Designing a minibinder against an NlpC/P60 domain protein

A leucine on a loop formed the hub of this site, with several binder side chains gathered around it. It belonged to the target, an NlpC/P60 domain-containing protein from Sphingomonadaceae. All structures and binding effects described here came from computation, not experiment.

Target sequence: MSNIVERARAMIGVPFRLHGRSGSGLDCVGLAAVALGRDGASDVPCAYGLRSGDVARAEGWLRAAGLRPVTVARPGDLALVRPGPLQLHLMIGTGTGFVHAHAGLGRVVEMPGVSPWPVLGWWRA

Starting minibinder, 93 residues: MRRFRFHLFEDYGISVDAARHILSMSPEEYVREREKILFDIPSAEEYRRARREAREYLRERGKDPDDYLVVPAGFGESEDEVVMHIIKLKKRR

The two are predicted to dock like this:
């Protein structure tokens, strides 16, 4: 099976698109789905579910998608982070940084080092 | 009046070519294009101020502001604080 980190890195440069689920445009949820090998994403919530900032709802989705919480991160785990009080975001941990769909930059990027946002939890496929 | 928290990134997975569209836009153009995509985007006036403050932030640290791109990245600890990512531009090869 292809490595989650490899799939995420293959998407670097893909334009950011709200509700995007393909190589022509991705949001953070779409990127996570592609990285997990779950193309066609009917079991992945839309990005507006993360706009509420409702952690319990986001965690419920992660469990329903078959992910489990872990306490020690490994490359390929998903970080659930809080960029603001009304916003949640998903990133793929690489061991040395994060791959994520950056709305401000308008594309998928790899961000080195520690998360600039509080990490609420790590989730493993 | 919101305040800004700057996060400086010297090694990001984006190049000048990839950032060219953003670099070509005024604050007004950027906000207009992004307001349907970004959840908590600053106003054009706020973004203009953020760019000015980011330039001073960089100069205080011995950096050339023209080598960097500044974009909003969400709220900080409250709605009164906006996180701004300052990203080093990779030069063309």
């Amino acid at each position: 099976m292809s490595n989650i980190v490899e799939r995420a890195r293959a998407m670097i440069g893909v334009p950011f698109r709200l509700h995007g689920r393909s190589g022509s445009g991705l949001d953070c949820v779409g990127l996570a789905a592609v990285a997990l090998g779950r193309d066609g994403a009917s079991d992945v919530p839309c990005a507006y579910g993360l706009r509420s900032g409702d952690v319990a709802r986001a965690e419920g989705w992660l469990r329903a998608a078959g992910l489990r919480p872990v306490t020690v991160a490994r490359p390929g785990d998903l970080a659930l982070v809080r960029p603001g009080p009304l916003q949640l975001h998903l990133m793929i941990g690489t061991g040395t940084g994060f791959v994520h769909a950056h709305a401000g930059l308008g594309r998928v990027v790899e961000m080195p080092g520690v998360s600039p946002w509080p990490v609420l939890g790590w989730w493993r496929a | 009046m919101r305040r800004f928290r700057f996060h400086l990134f010297e090694d990001y997975g984006i190049s000048v070519d990839a950032a060219r569209h953003i670099l070509s836009m005024s604050p007004e153009e950027y906000v207009r294009e992004r307001e349907k995509i970004l959840f908590d985007i600053p106003s054009a006036e706020e973004y203009r101020r953020a760019r000015r403050e980011a330039r001073e932030y960089l100069r205080e640290r011995g950096k050339d502001p023209d080598d960097y791109l500044v974009v909003p990245a969400g709220f900080g600890e409250s709605e009164d604080e906006v996180v701004m990512h300052i990203i080093k531009l990779k030069k063309r090869r």

That leucine, target L105, initially met binder Y12, I22, V71 and I87. Each variant was made from the template, meaning the best design so far, and compared with it. Every swap was in the binder.

The I22N and H85E variant, set against the starting template, was predicted to be a far weaker binder. In helix 1, N22 still touched target L105 and added a hydrogen bond to the G104 backbone. In strand 4, E85 kept the histidine's hydrogen bond to target H102 but lost its contact with W117. The added polar bond apparently could not repay the loss of packing surface.

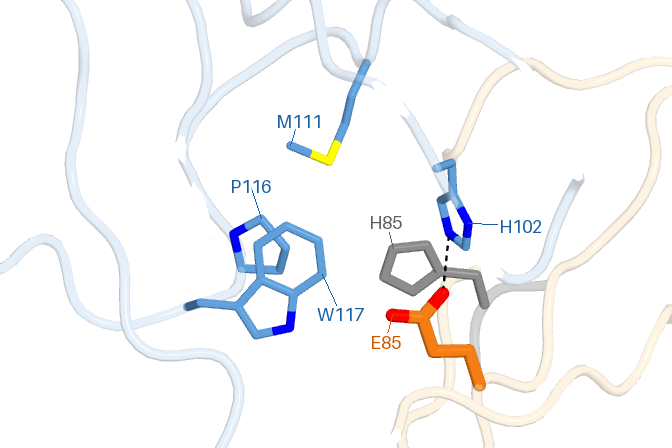
H85E, with the old side chain gray, the new one orange, and target H102, M111, P116 and W117 blue. Only one of the repeated predictions is pictured each time, with dashes for its possible hydrogen bonds; the description keeps to bonds found in a majority of the models.

With A73K and H85A, affinity was expected to fall sharply. A73, in strand 3, had only grazed target P83, H102 and W117, while binder H85 had engaged the latter two. The variant could not be placed reliably on the target, so crowding by lysine and loss of the histidine ring remained guesses at the cause.

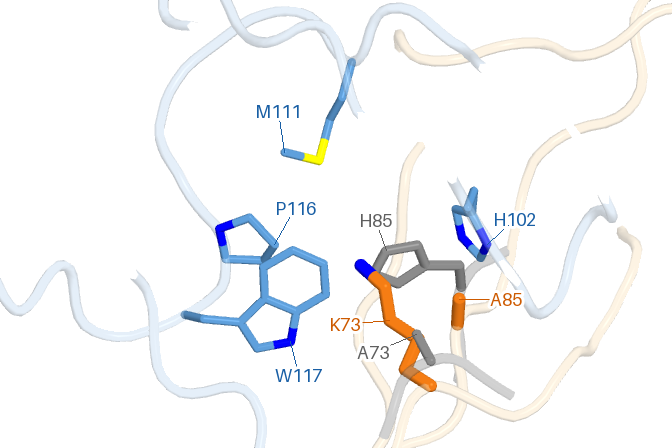
A73K and H85A, with target H102, M111, P116 and W117.

The modelled outcome of F9W and I22R was a greatly destabilized complex. In strand 1, tryptophan kept phenylalanine's contact with target M111 but exchanged P116 for P112. Binder R22 stayed against target L105 and hydrogen-bonded to its backbone. The larger ring may have fitted poorly, or a charge may have been costly beside the leucine.

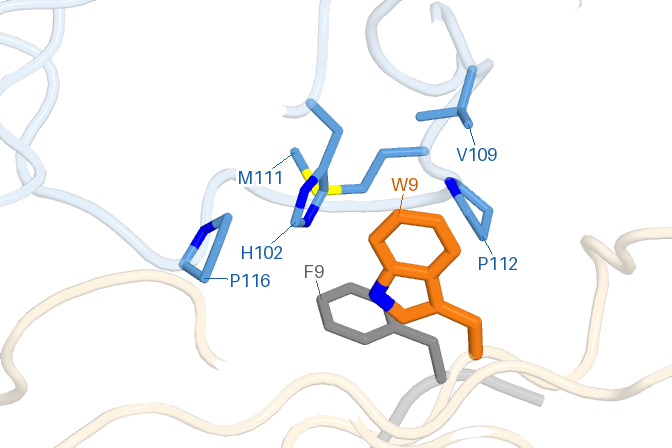
F9W, with target M111, P112 and P116 among the residues drawn.

Computed against the template, F9Y with F75E was negative for binding. Binder Y9, like the tryptophan, touched target M111 and P112 instead of M111 and P116. Loop residue E75 retained the contact with target P85 and gained a main-chain hydrogen bond to P83. The recurring loss of P116 cast suspicion on position 9, although the new charge could also have mattered.

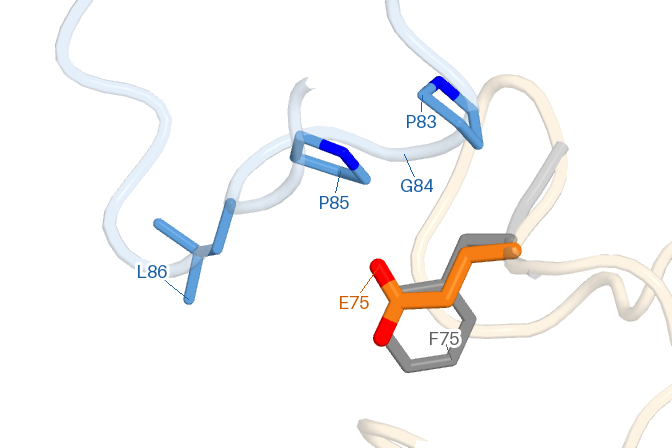
F75E, with target P83, G84, P85 and L86.

Bearing V71F and F75P, the binder was predicted to bind much less strongly. In strand 3, F71 preserved valine's contacts with target G104 and L105 and also reached H102. Binder P75 lay against target G84 instead of P85. Extra reach need not mean better fit: the ring may have crowded the interface, or proline may have restricted the binder's loop.

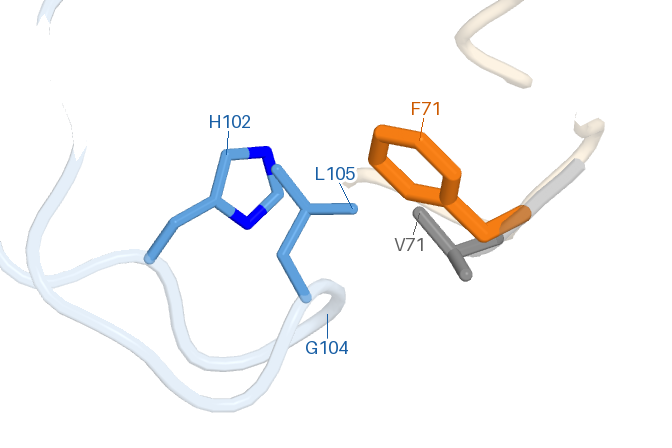
V71F, with target H102, G104 and L105.

The F39V and V71N swaps greatly reduced predicted affinity. Loop residue F39 had rested against target L18, R51 and Q87, and binder V71 against target G104 and L105. No dependable arrangement of the complex emerged. A polar amide beside the leucine was a plausible liability, but the pair did not separate the causes.

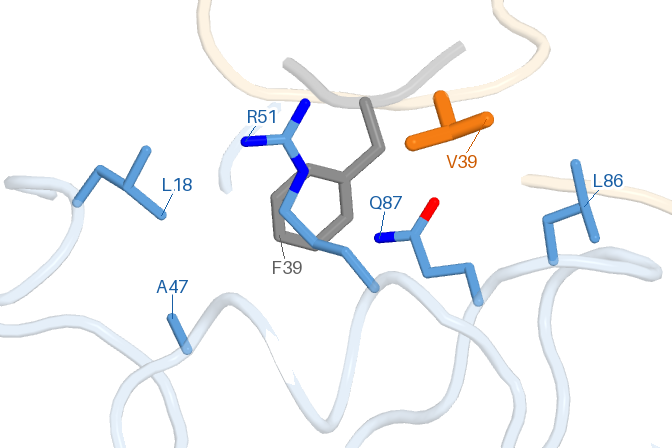
F39V, with target L18, A47, R51, L86 and Q87.

The F9E and I22T variant was computed to be a much weaker binder than the template. Its position on the target was also uncertain. Both swaps made a hydrophobic side chain more polar, which presumably suited neither target M111 and P116, formerly under binder F9, nor target L105, formerly beside binder I22.

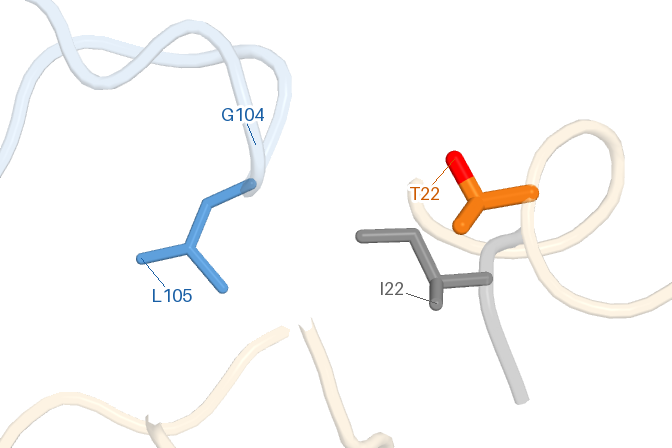
I22T, with target G104 and L105.

With Y12S and I87L, affinity was expected to decrease. From its loop, binder Y12 had spread across target L105, V109, M111 and P112, whereas serine merely brushed E110 and P112. In strand 4, L87 maintained isoleucine's contact with target L105. Removal of the broad aromatic surface therefore seemed the likelier cause.

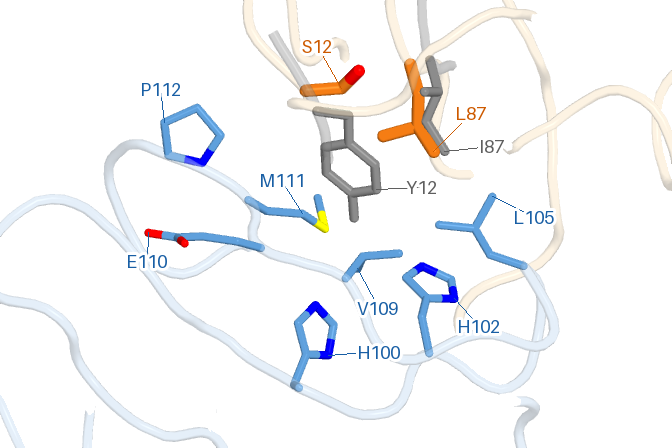
Y12S and I87L, with target residues including L105, V109, M111 and P112.

The predicted outcome of R34W and F75Q was a more stable complex. In helix 2, arginine had only skimmed the target loop from A103 to G106, but tryptophan hydrogen-bonded to the backbone of A103 and G104. Binder Q75 kept the contact with target P85, and its main chain and that of neighbouring G76 bonded to the target's P83 backbone. Either region could have helped by giving backbone polar groups a partner. Both swaps entered the template.

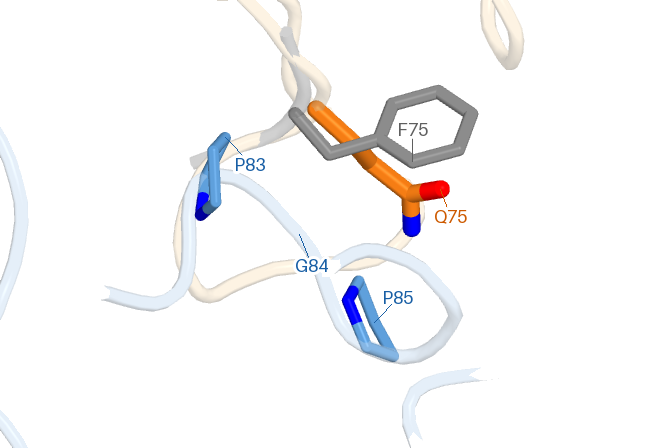
F75Q, with target P83, G84 and P85.

Computed against this new template, A18Q with W34L was unfavorable for binding. In helix 1, Q18 kept alanine's backbone hydrogen bond to target R107 and added packing there. Binder L34 lost the bonds to target A103 and G104, scarcely reaching them, which suggested that hydrophobicity alone could not replace tryptophan. Binder F9, F39 and G76 also lost their respective contacts with target P116, Q87 and P83.

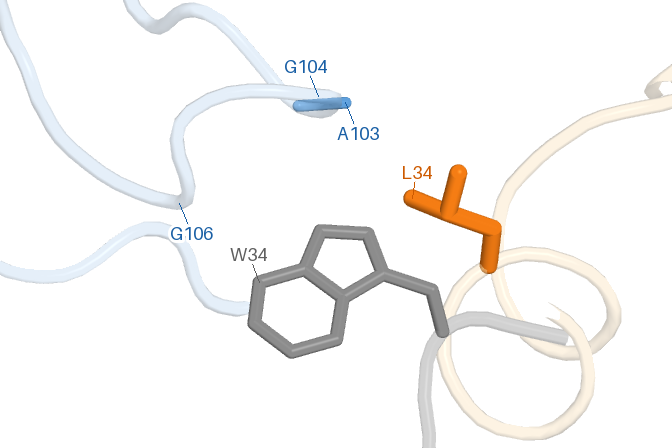
W34L, with target A103, G104 and G106.

Carrying A18Q and I37D, the binder was modelled as binding less strongly. Binder Q18 retained the backbone bond to target R107. In helix 2, D37 still touched target F16, added R17 and bonded to the L18 backbone. Elsewhere, gains included a bond from binder Y12 to target H100, while binder W34 and A73 lost bonds to target G104 and W117, respectively. Shielding a carboxylate from water beside an aromatic ring may have outweighed the gains.

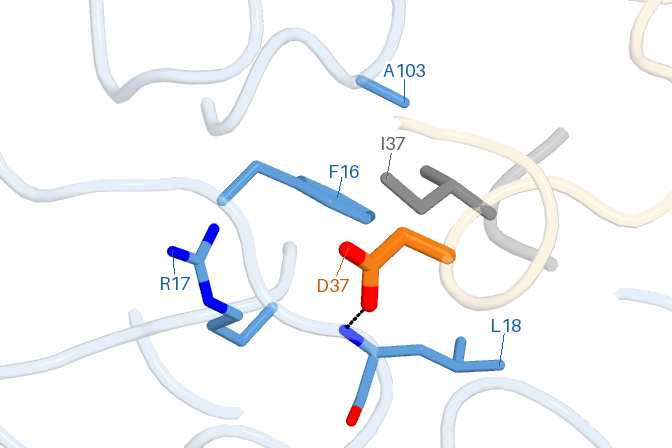
I37D, with target F16, R17, L18 and A103.

The I14M and L69S swaps sharply lowered computed affinity. I14 in strand 2 and L69 in strand 3 had made only glancing contact around target L105, and neither replacement touched the target consistently. Direct contacts thus explained little. These residues may have supported the binder's fold, since other contacts shifted, with binder A18, V71 and G76 among those losing interactions.

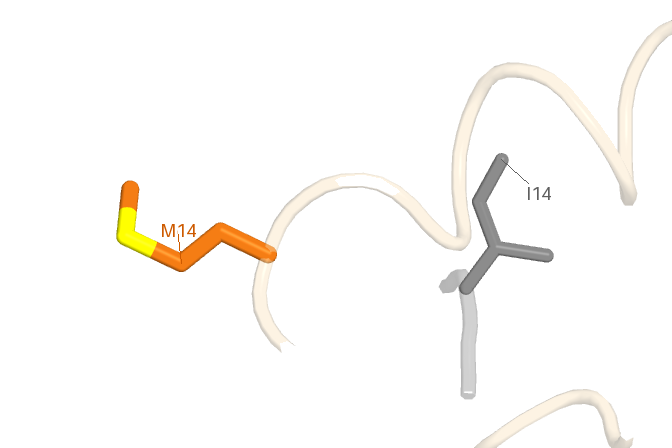
I14M, with the old binder laid onto the new pose and no target residue near enough to draw.

The A18Q and W34N variant, set against the template, was a far weaker binder in the prediction. Binder Q18 again held the backbone bond to target R107. Binder N34 gave up tryptophan's hydrogen bonds and hardly met target A103, while binder G76 lost its bond to target P83. Asparagine was perhaps too short, though A18Q, never tested alone, could have shared the blame.

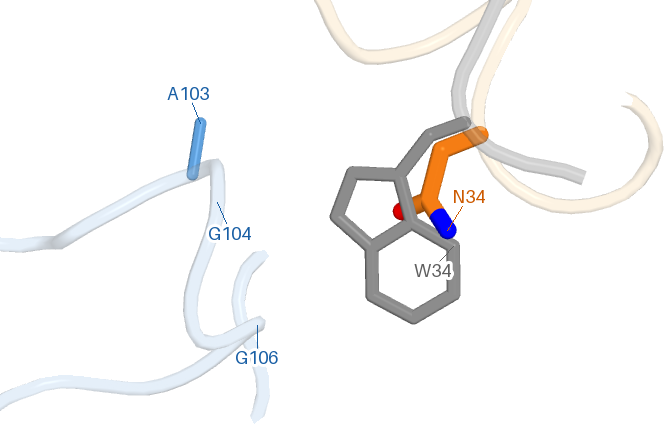
W34N, with target A103, G104 and G106.

With Y12F and F39V, affinity was expected to increase. Binder F12 kept tyrosine's contacts along target V109 to P112 and reached L105, which tyrosine had missed in this template. Binder V39 met target R51 and Q87, where phenylalanine had most recently met L86 and Q87. Dropping the hydroxyl may have let the ring settle onto a largely nonpolar patch. Both swaps were carried forward, and the acceptance of valine hinted that V71N had been the problem in their earlier pairing.

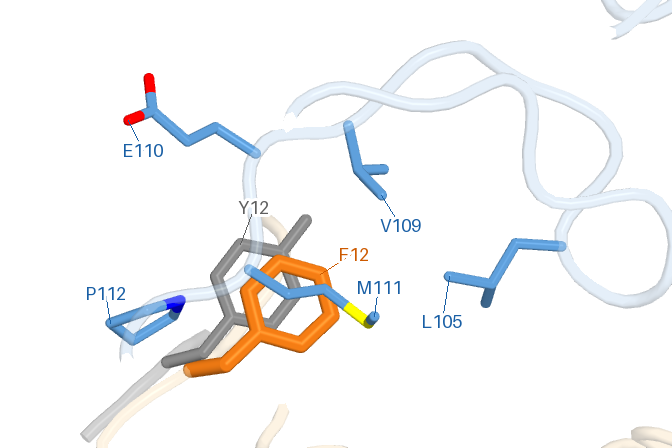
Y12F, with target L105, V109, E110, M111 and P112.

The modelled outcome of F12Y and I37N was a complex far less stable than the updated template's. The restored tyrosine hydrogen-bonded to target H100 and still touched L105. Binder N37 remained against target F16 but lost isoleucine's contact with A103 and its backbone bond to R51. Binder A73, Q75 and G76 lost backbone bonds too. As with aspartate, a polar residue at 37 appeared unsuitable, although the reversal at 12 may have contributed.

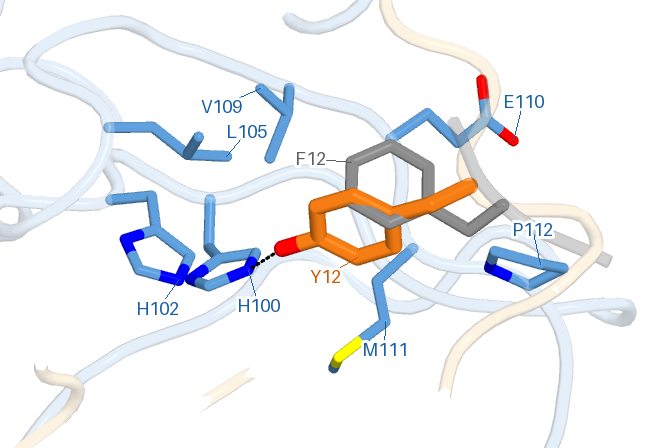
F12Y, with target residues including H100, H102, L105 and M111.

Computed against the template, P27D with A73V was strongly negative for binding. Position 27, in helix 2, had no lasting target contact before or after. Binder V73 traded alanine's backbone bond to target W117 for one to Q87 and pressed against H102 and W117. Binder Q75 and G76 lost their bonds to target P83. The branched side chain may have displaced the adjoining loop, or losing proline may have altered the fold.

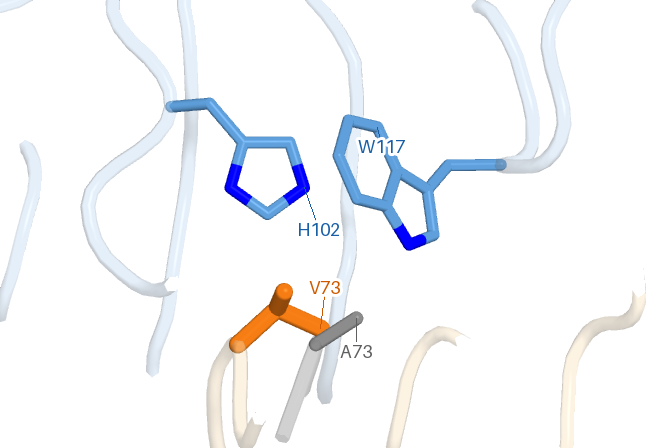
A73V, with target H102 and W117.

The best design overall carried Y12F, R34W, F39V and F75Q. It was predicted to bind far better than the starting design, and its interface was modelled with confidence.

Final sequence: MRRFRFHLFEDFGISVDAARHILSMSPEEYVREWEKILVDIPSAEEYRRARREAREYLRERGKDPDDYLVVPAGQGESEDEVVMHIIKLKKRR

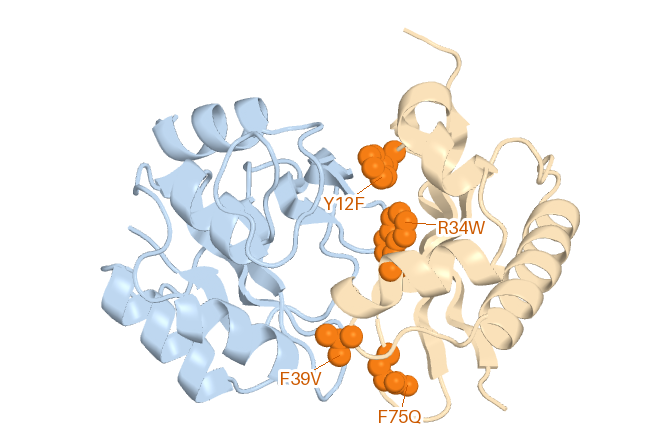
The final complex, with the target pale blue, the binder pale orange and the side chains changed from the start as orange spheres.

The predictions favored a hydrophobic surround for target L105, supplied by binder F12, I22, V71 and I87. They also favored phenylalanine at binder position 9 against target M111 and P116, and isoleucine at 37 against target F16 and A103. Valine sufficed at 39. For hydrogen bonding, they favored tryptophan at 34 reaching the backbone of target A103 and G104, and histidine at 85 bonding to target H102 while lying against W117. A small alanine at 73 and glutamine at 75 accompanied the backbone bonds to target W117 and P83.

Because swaps came in pairs, each preference remained an inference. On that footing, the predictions argued against polar or charged replacements at binder positions 22, 37 and 71, extra bulk at 9, 71 and 73, removal of the rings at 9, 12, 34 and 85, and disturbance of I14 and L69. They favored new hydrogen bonds where the hydrophobic packing was largely preserved.